Researcher: The target is a rubrerythrin diiron-binding domain-containing protein.

Target sequence: MKLNTMAAVMTFITKVEEDSAGFYERCAERFPELRETFLSWSKENRRFEKTVKRTYYGVITDTIESNFSFEGLDTEKYEFDTELPQDADSSVIKKKAEEIERKIKEFYLKAAELSEGLLADIPRVLRKIAKKREERDLSL

Starting nanobody, with both chains numbered sequentially: EVQLVESGGGLVQPGRSLTLSCAASGFLVEEKPMGWYRQAPGKQRELVAAIWDNFLKYADSVKGRFTISRDNAKNSIYLQMNSLRPEDTALYYCAAFDLGLDKIYWGQGTQVTVSS

Co-folded model of the target and the binder:
Amino acid sequence: MKLNTMAAVMTFITKVEEDSAGFYERCAERFPELRETFLSWSKENRRFEKTVKRTYYGVITDTIESNFSFEGLDTEKYEFDTELPQDADSSVIKKKAEEIERKIKEFYLKAAELSEGLLADIPRVLRKIAKKREERDLSL
Amino acid sequence: EVQLVESGGGLVQPGRSLTLSCAASGFLVEEKPMGWYRQAPGKQRELVAAIWDNFLKYADSVKGRFTISRDNAKNSIYLQMNSLRPEDTALYYCAAFDLGLDKIYWGQGTQVTVSS
């Protein structure tokens, strides 16, 4: 799928944050000994979503502009599934979380690049979140 | 159909107060970022105040004098304008931002004139 506007990019960010938060909530149900860790990550992902939307809304209300267009961002390499195999152990969950977090981080960095020079504080906020995703301790 | 209807403009003396109202239909005011904008003759339209979720934003020139608010039960936003100055004279517009359609909805505006 090609995303041609910053509004579409923000919609994709919402999707990946909601999907990954849901994934961690299901992990919390499956692995009670890691429940607090997974719920903390889910809550943080939902907070990232709110932070991005707040920043974006601040820009568009200030500029009287809601349509920031570009040639296109292909989402294929940033898509992930959140299926959790019935017999998955913590090693399988760790690998899946690593893949999910890497793809989300890479998408944030690409979106920051595309918004550079167009959307005031947006590139900085997206890069800050990407750094926070990278720093998440996935050693479980 | 989305509609925004402003009211409450008029002629007032400097130092007085005025309250603008914007009634929305076709959407719930808590669903979209919304704001008040103004345009003086020969000038570009500029932000006065905006509201979304729990966040508020004001132009520097109106901070401490103007207050934006939202009433979900009346599906409206308001602008309380205190200590009005002649430079506040402008056509005031209500706006709502539809990010899903990459669109901004505008009302037709209400004139505020501050003059002795």

Modeller: All structures and binding outcomes here are computed predictions, not laboratory measurements.

Researcher: Would F97D, in CDR3, make the binder better?

Modeller: Probably not; it looks worse. F97 rests against the target's I60 and T61, whereas the variant has no reliably predicted pose. A charge is probably a poor substitute for a ring beside nonpolar I60. The starting design remains the baseline.

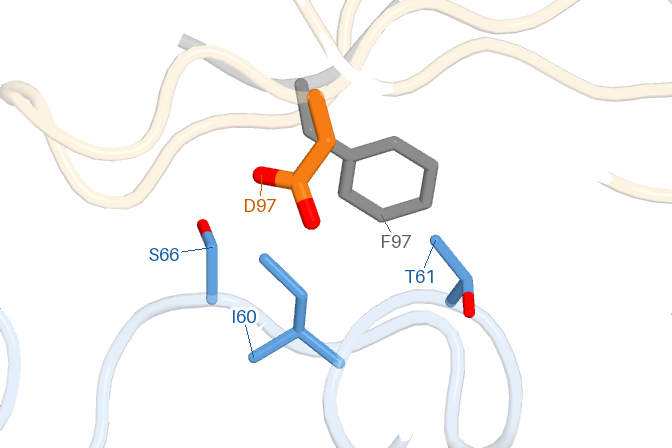
F97D laid onto the earlier pose near target I60, T61 and S66, with the old side chain gray, the new one orange and target residues blue. Throughout, dashed lines are the polar contacts of just the one model drawn; a bond that most other predictions lack is treated as absent in the text.

Researcher: If the binder carried P33F, in CDR1, would its binding get stronger?

Modeller: No, it is predicted to weaken, so proline stays. P33 touches the target's Y57. A bulky ring may not fit there, but the variant's pose is too uncertain to confirm that.

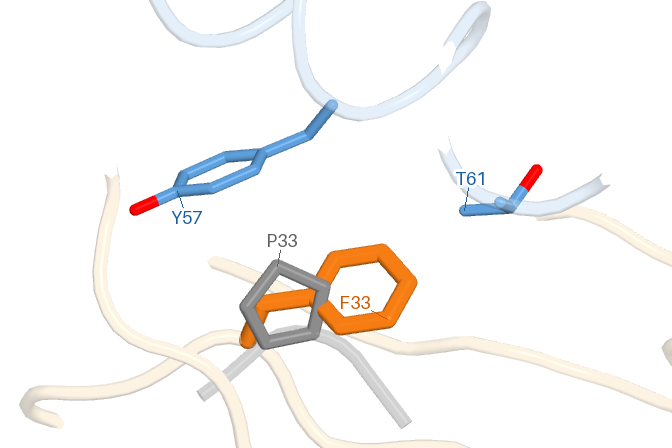
P33F beside target Y57 and T61.

Researcher: Is I104W, in CDR3, harmful or helpful?

Modeller: Very helpful, according to the prediction. Isoleucine touches only the target's I64, in a loop. Tryptophan keeps that contact, hydrogen-bonds to the I64 backbone and reaches I60 and T61 on the adjoining helix. Neighbouring contacts shift too, with binder K57 gaining a hydrogen bond to target T61. The broad ring and its NH donor plausibly suit a nonpolar patch with exposed backbone. This variant becomes the baseline.

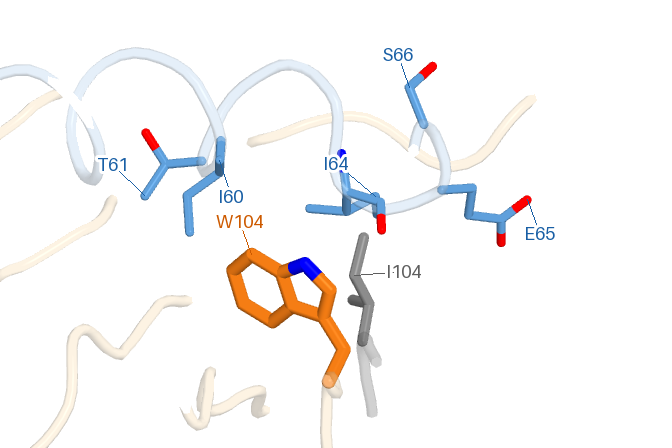
I104W among target I60, T61, I64, E65 and S66.

Researcher: Is the F55Y variant, altered in CDR2, expected to keep, gain or lose binding?

Modeller: Likely to keep it. F55 lies against the target's R54, while tyrosine finds no consistent partner, suggesting that this contact alone contributes little. The baseline keeps F55.

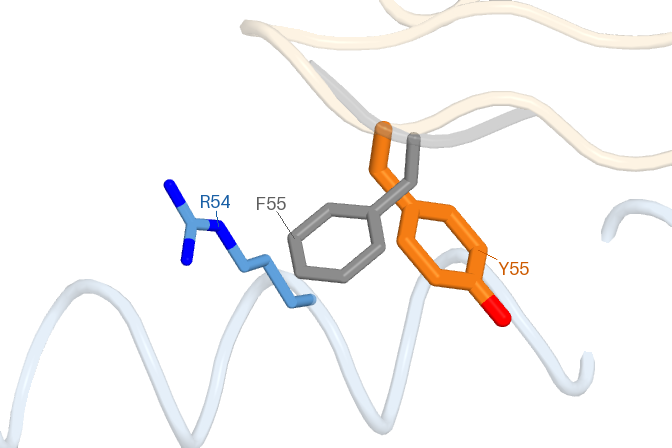
F55Y beside target R54.

Researcher: Would P33L make the binder better?

Modeller: Probably, yes. Leucine keeps proline's contact with target Y57 and adds I60 and T61, although the binder's A50 and W52 give up some packing. A flexible, medium-sized hydrophobic side chain may fill space that proline leaves open and phenylalanine fits badly. P33L joins the baseline.

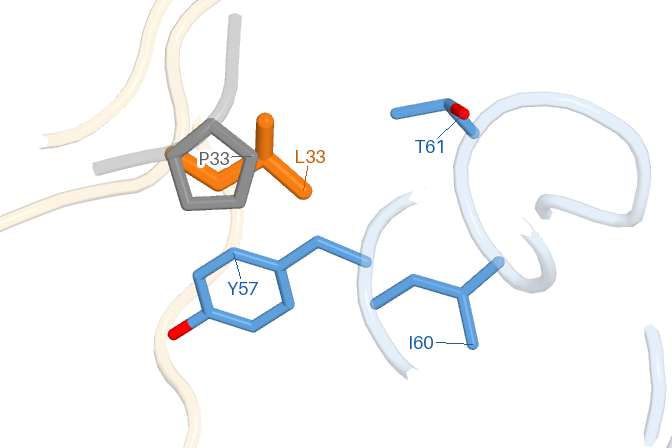
P33L with target Y57, I60 and T61.

Researcher: If the binder carried L99D, in CDR3, would it bind more strongly?

Modeller: No, predicted binding weakens sharply. In the baseline, L99 sits against the target's A7, M10 and Y56. Aspartate trades these contacts for a hydrogen bond to target Y57, probably poor compensation for leaving a hydrophobic patch uncovered.

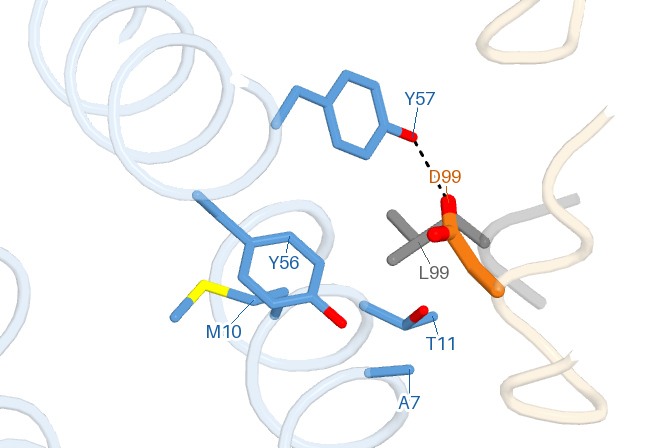
L99D near target A7, M10, Y56 and Y57.

Researcher: Is L99V harmful or helpful?

Modeller: Neither, apparently. The shorter valine still touches target A7 but no longer reaches M10 or Y56. Those contacts therefore seem dispensable, which points to charge, more than lost packing, as aspartate's problem. L99 stays.

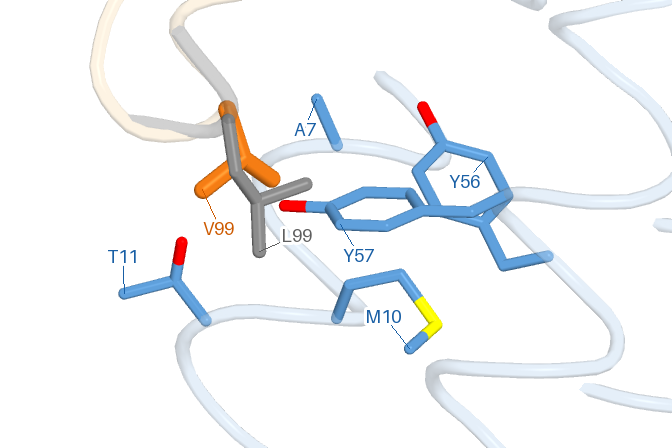
L99V near target A7, M10 and Y56.

Researcher: Should the L99W variant keep, gain or lose binding?

Modeller: It is expected to lose a great deal. Tryptophan retains target M10 and Y56, adds K53 and Y57, and leaves A7. The ring may be too large to settle where leucine does. Both unfavorable replacements lose A7 while valine keeps it, hinting that placement matters more than reach.

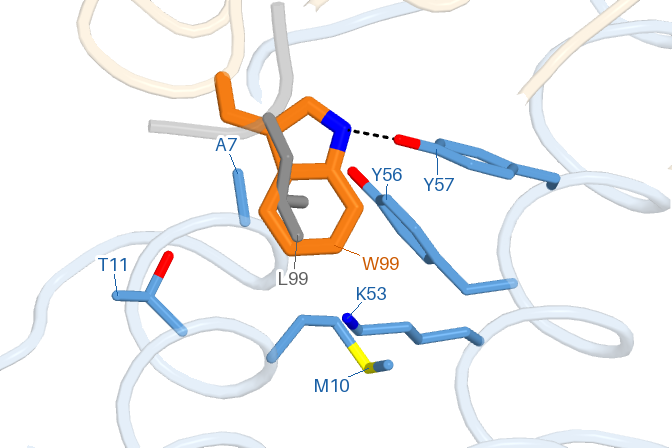
L99W among target A7, M10, K53, Y56 and Y57.

Researcher: Would F55Y make the binder better now that it carries L33?

Modeller: Probably not; it looks unchanged again. This time tyrosine leans on target R54 just as phenylalanine does, and its hydroxyl brings no evident benefit. The baseline stands.

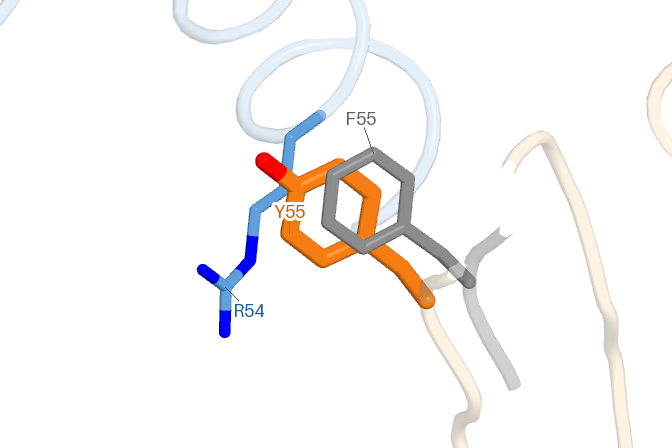
F55Y next to target R54.

Researcher: If the binder carried W52H, in CDR2, would binding strengthen?

Modeller: No, modelled binding stays about the same. Tryptophan touches target R54 and Y57, and the smaller histidine keeps only Y57. Meanwhile, binder F55 picks up target Y57, G58 and T61, which may compensate. W52 is retained.

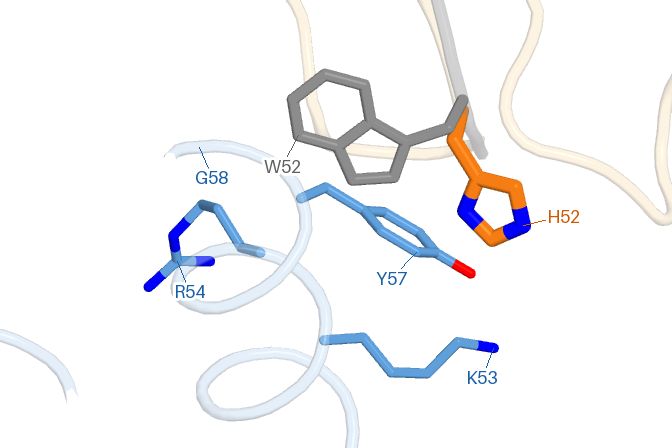
W52H with target K53, R54, Y57 and G58.

Researcher: Is F97Y harmful or helpful?

Modeller: Helpful, apparently, and it enters the baseline. Both rings lie against target Y57 and I60, so these contacts do not explain the gain. Tyrosine preserves the aromatic shape, and its hydroxyl might find a polar partner nearby.

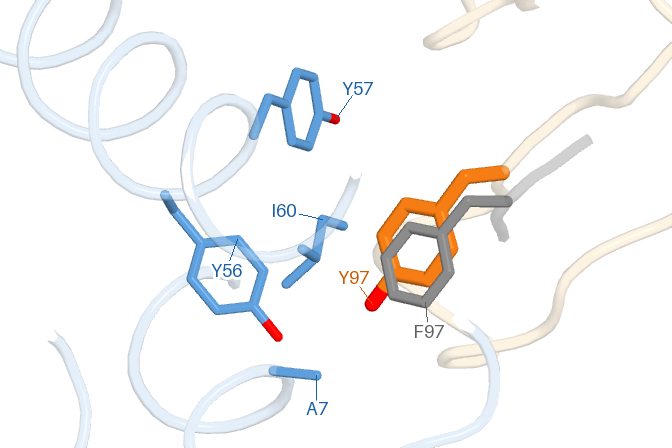
F97Y near target A7, Y56, Y57 and I60.

Researcher: Is Y97W expected to keep, gain or lose binding?

Modeller: The prediction is a large loss. Tryptophan still touches target Y57 and I60 and adds S66, so the contacts alone give no clear reason. The larger ring may strain the fit at a position better suited to a single ring. Y97 stays.

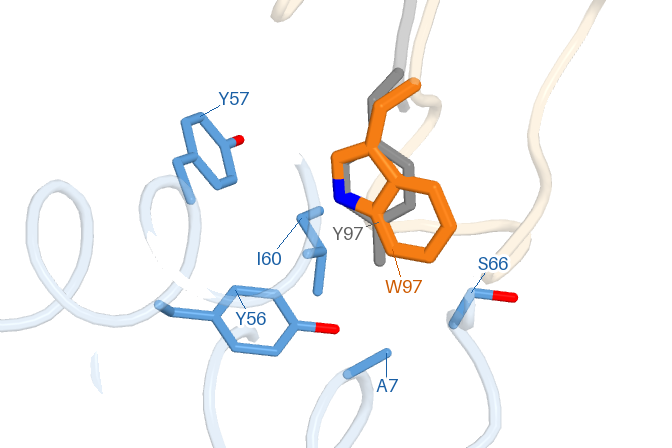
Y97W near target Y56, Y57, I60 and S66.

Researcher: Would F55I improve the binder?

Modeller: Probably not; it looks much the same. Isoleucine takes over the contact with target R54, which seems not to require a ring. A salt bridge also appears between binder D53 and target K53, without a net benefit. The mutation is not carried forward.

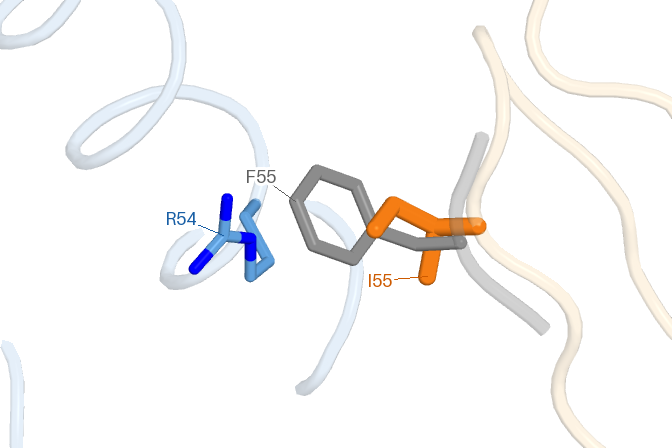
F55I beside target R54.

Researcher: If the binder carried F55W, would its binding get stronger?

Modeller: Yes, it is predicted to strengthen. Where phenylalanine touches only target R54, tryptophan also covers Y57 and G58. Glycine has no side chain, so it may leave a flat stretch of helix that this wide ring covers better than tyrosine or isoleucine can. Binder W52 also gains target K50 and K53, and binder W104 regains target T61. F55W joins the baseline.

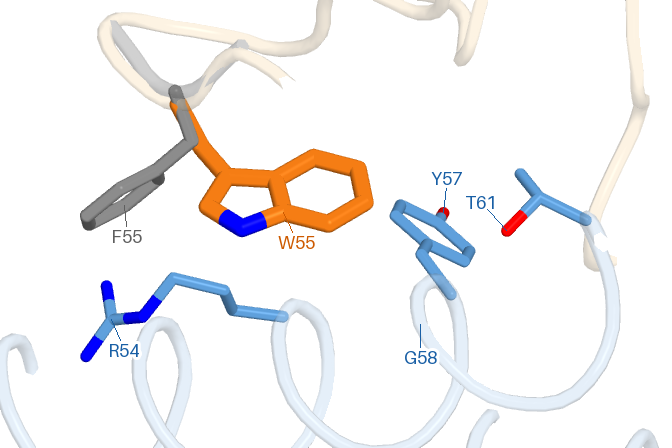
F55W with target R54, Y57, G58 and T61.

Researcher: Is G100Y, in CDR3, harmful or helpful?

Modeller: Neither, by the prediction. Glycine only grazes the target's T11, and tyrosine makes fuller contact with it. That contact may be too peripheral to matter, and G100 stays.

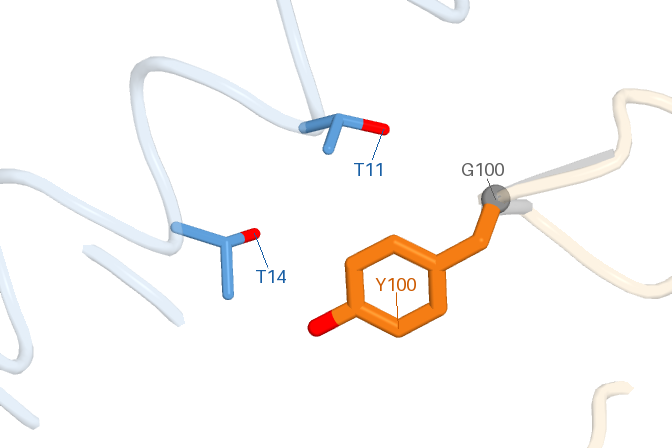
G100Y near target T11 and T14.

Researcher: Should G100A keep, gain or lose binding?

Modeller: It is expected to keep it. Like glycine, alanine just brushes target T11, so the extra methyl group seems neither to help nor to obstruct. The baseline is unchanged.

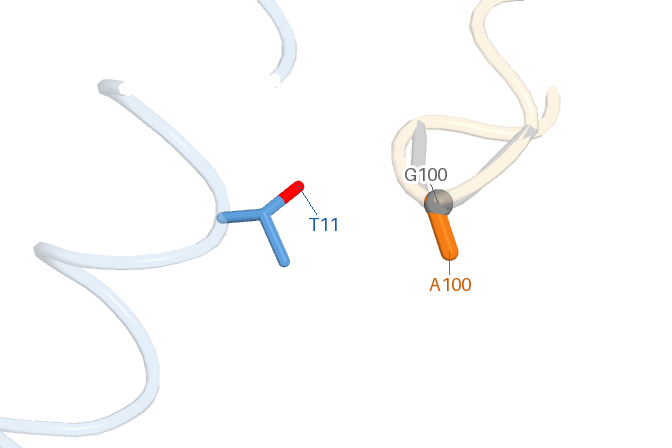
G100A beside target T11.

Researcher: Which design is best overall?

Modeller: The variant combining P33L, F55W, F97Y and I104W. It is predicted to bind far better than the start, with a confidently modelled interface.

Its sequence is: EVQLVESGGGLVQPGRSLTLSCAASGFLVEEKLMGWYRQAPGKQRELVAAIWDNWLKYADSVKGRFTISRDNAKNSIYLQMNSLRPEDTALYYCAAYDLGLDKWYWGQGTQVTVSS

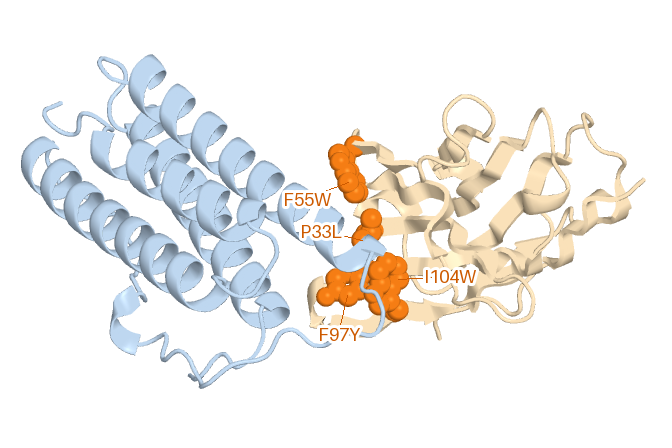
The final complex, with the target pale blue, the binder pale orange and side chains that differ from the start as orange spheres.

Researcher: What does this target want from a binder?

Modeller: The predictions favor hydrophobic and aromatic coverage of the target's helical surface around Y57, I60 and T61, continuing to loop residue I64. On the binder, that means tryptophan at 104, the largest single gain, together with leucine at 33, tryptophan at 55 and tyrosine at 97. In the final model, Y97 also hydrogen-bonds to target Y56, a possible reason for its advantage. Binder position 99 suits a modest aliphatic side chain, leucine or valine, facing target A7.

Polar contacts accompany this packing, though no variant tests them. Binder Y37 hydrogen-bonds to the backbone of target T61, while binder K57 hydrogen-bonds to target G58 and T61 and forms a salt bridge with D62. The binder tolerates histidine at 52 and alanine or tyrosine at 100, without gain.

The predictions argue against aspartate or tryptophan at binder positions 97 and 99, and against phenylalanine at 33. Larger rings appear to pay only where the target leaves room for them.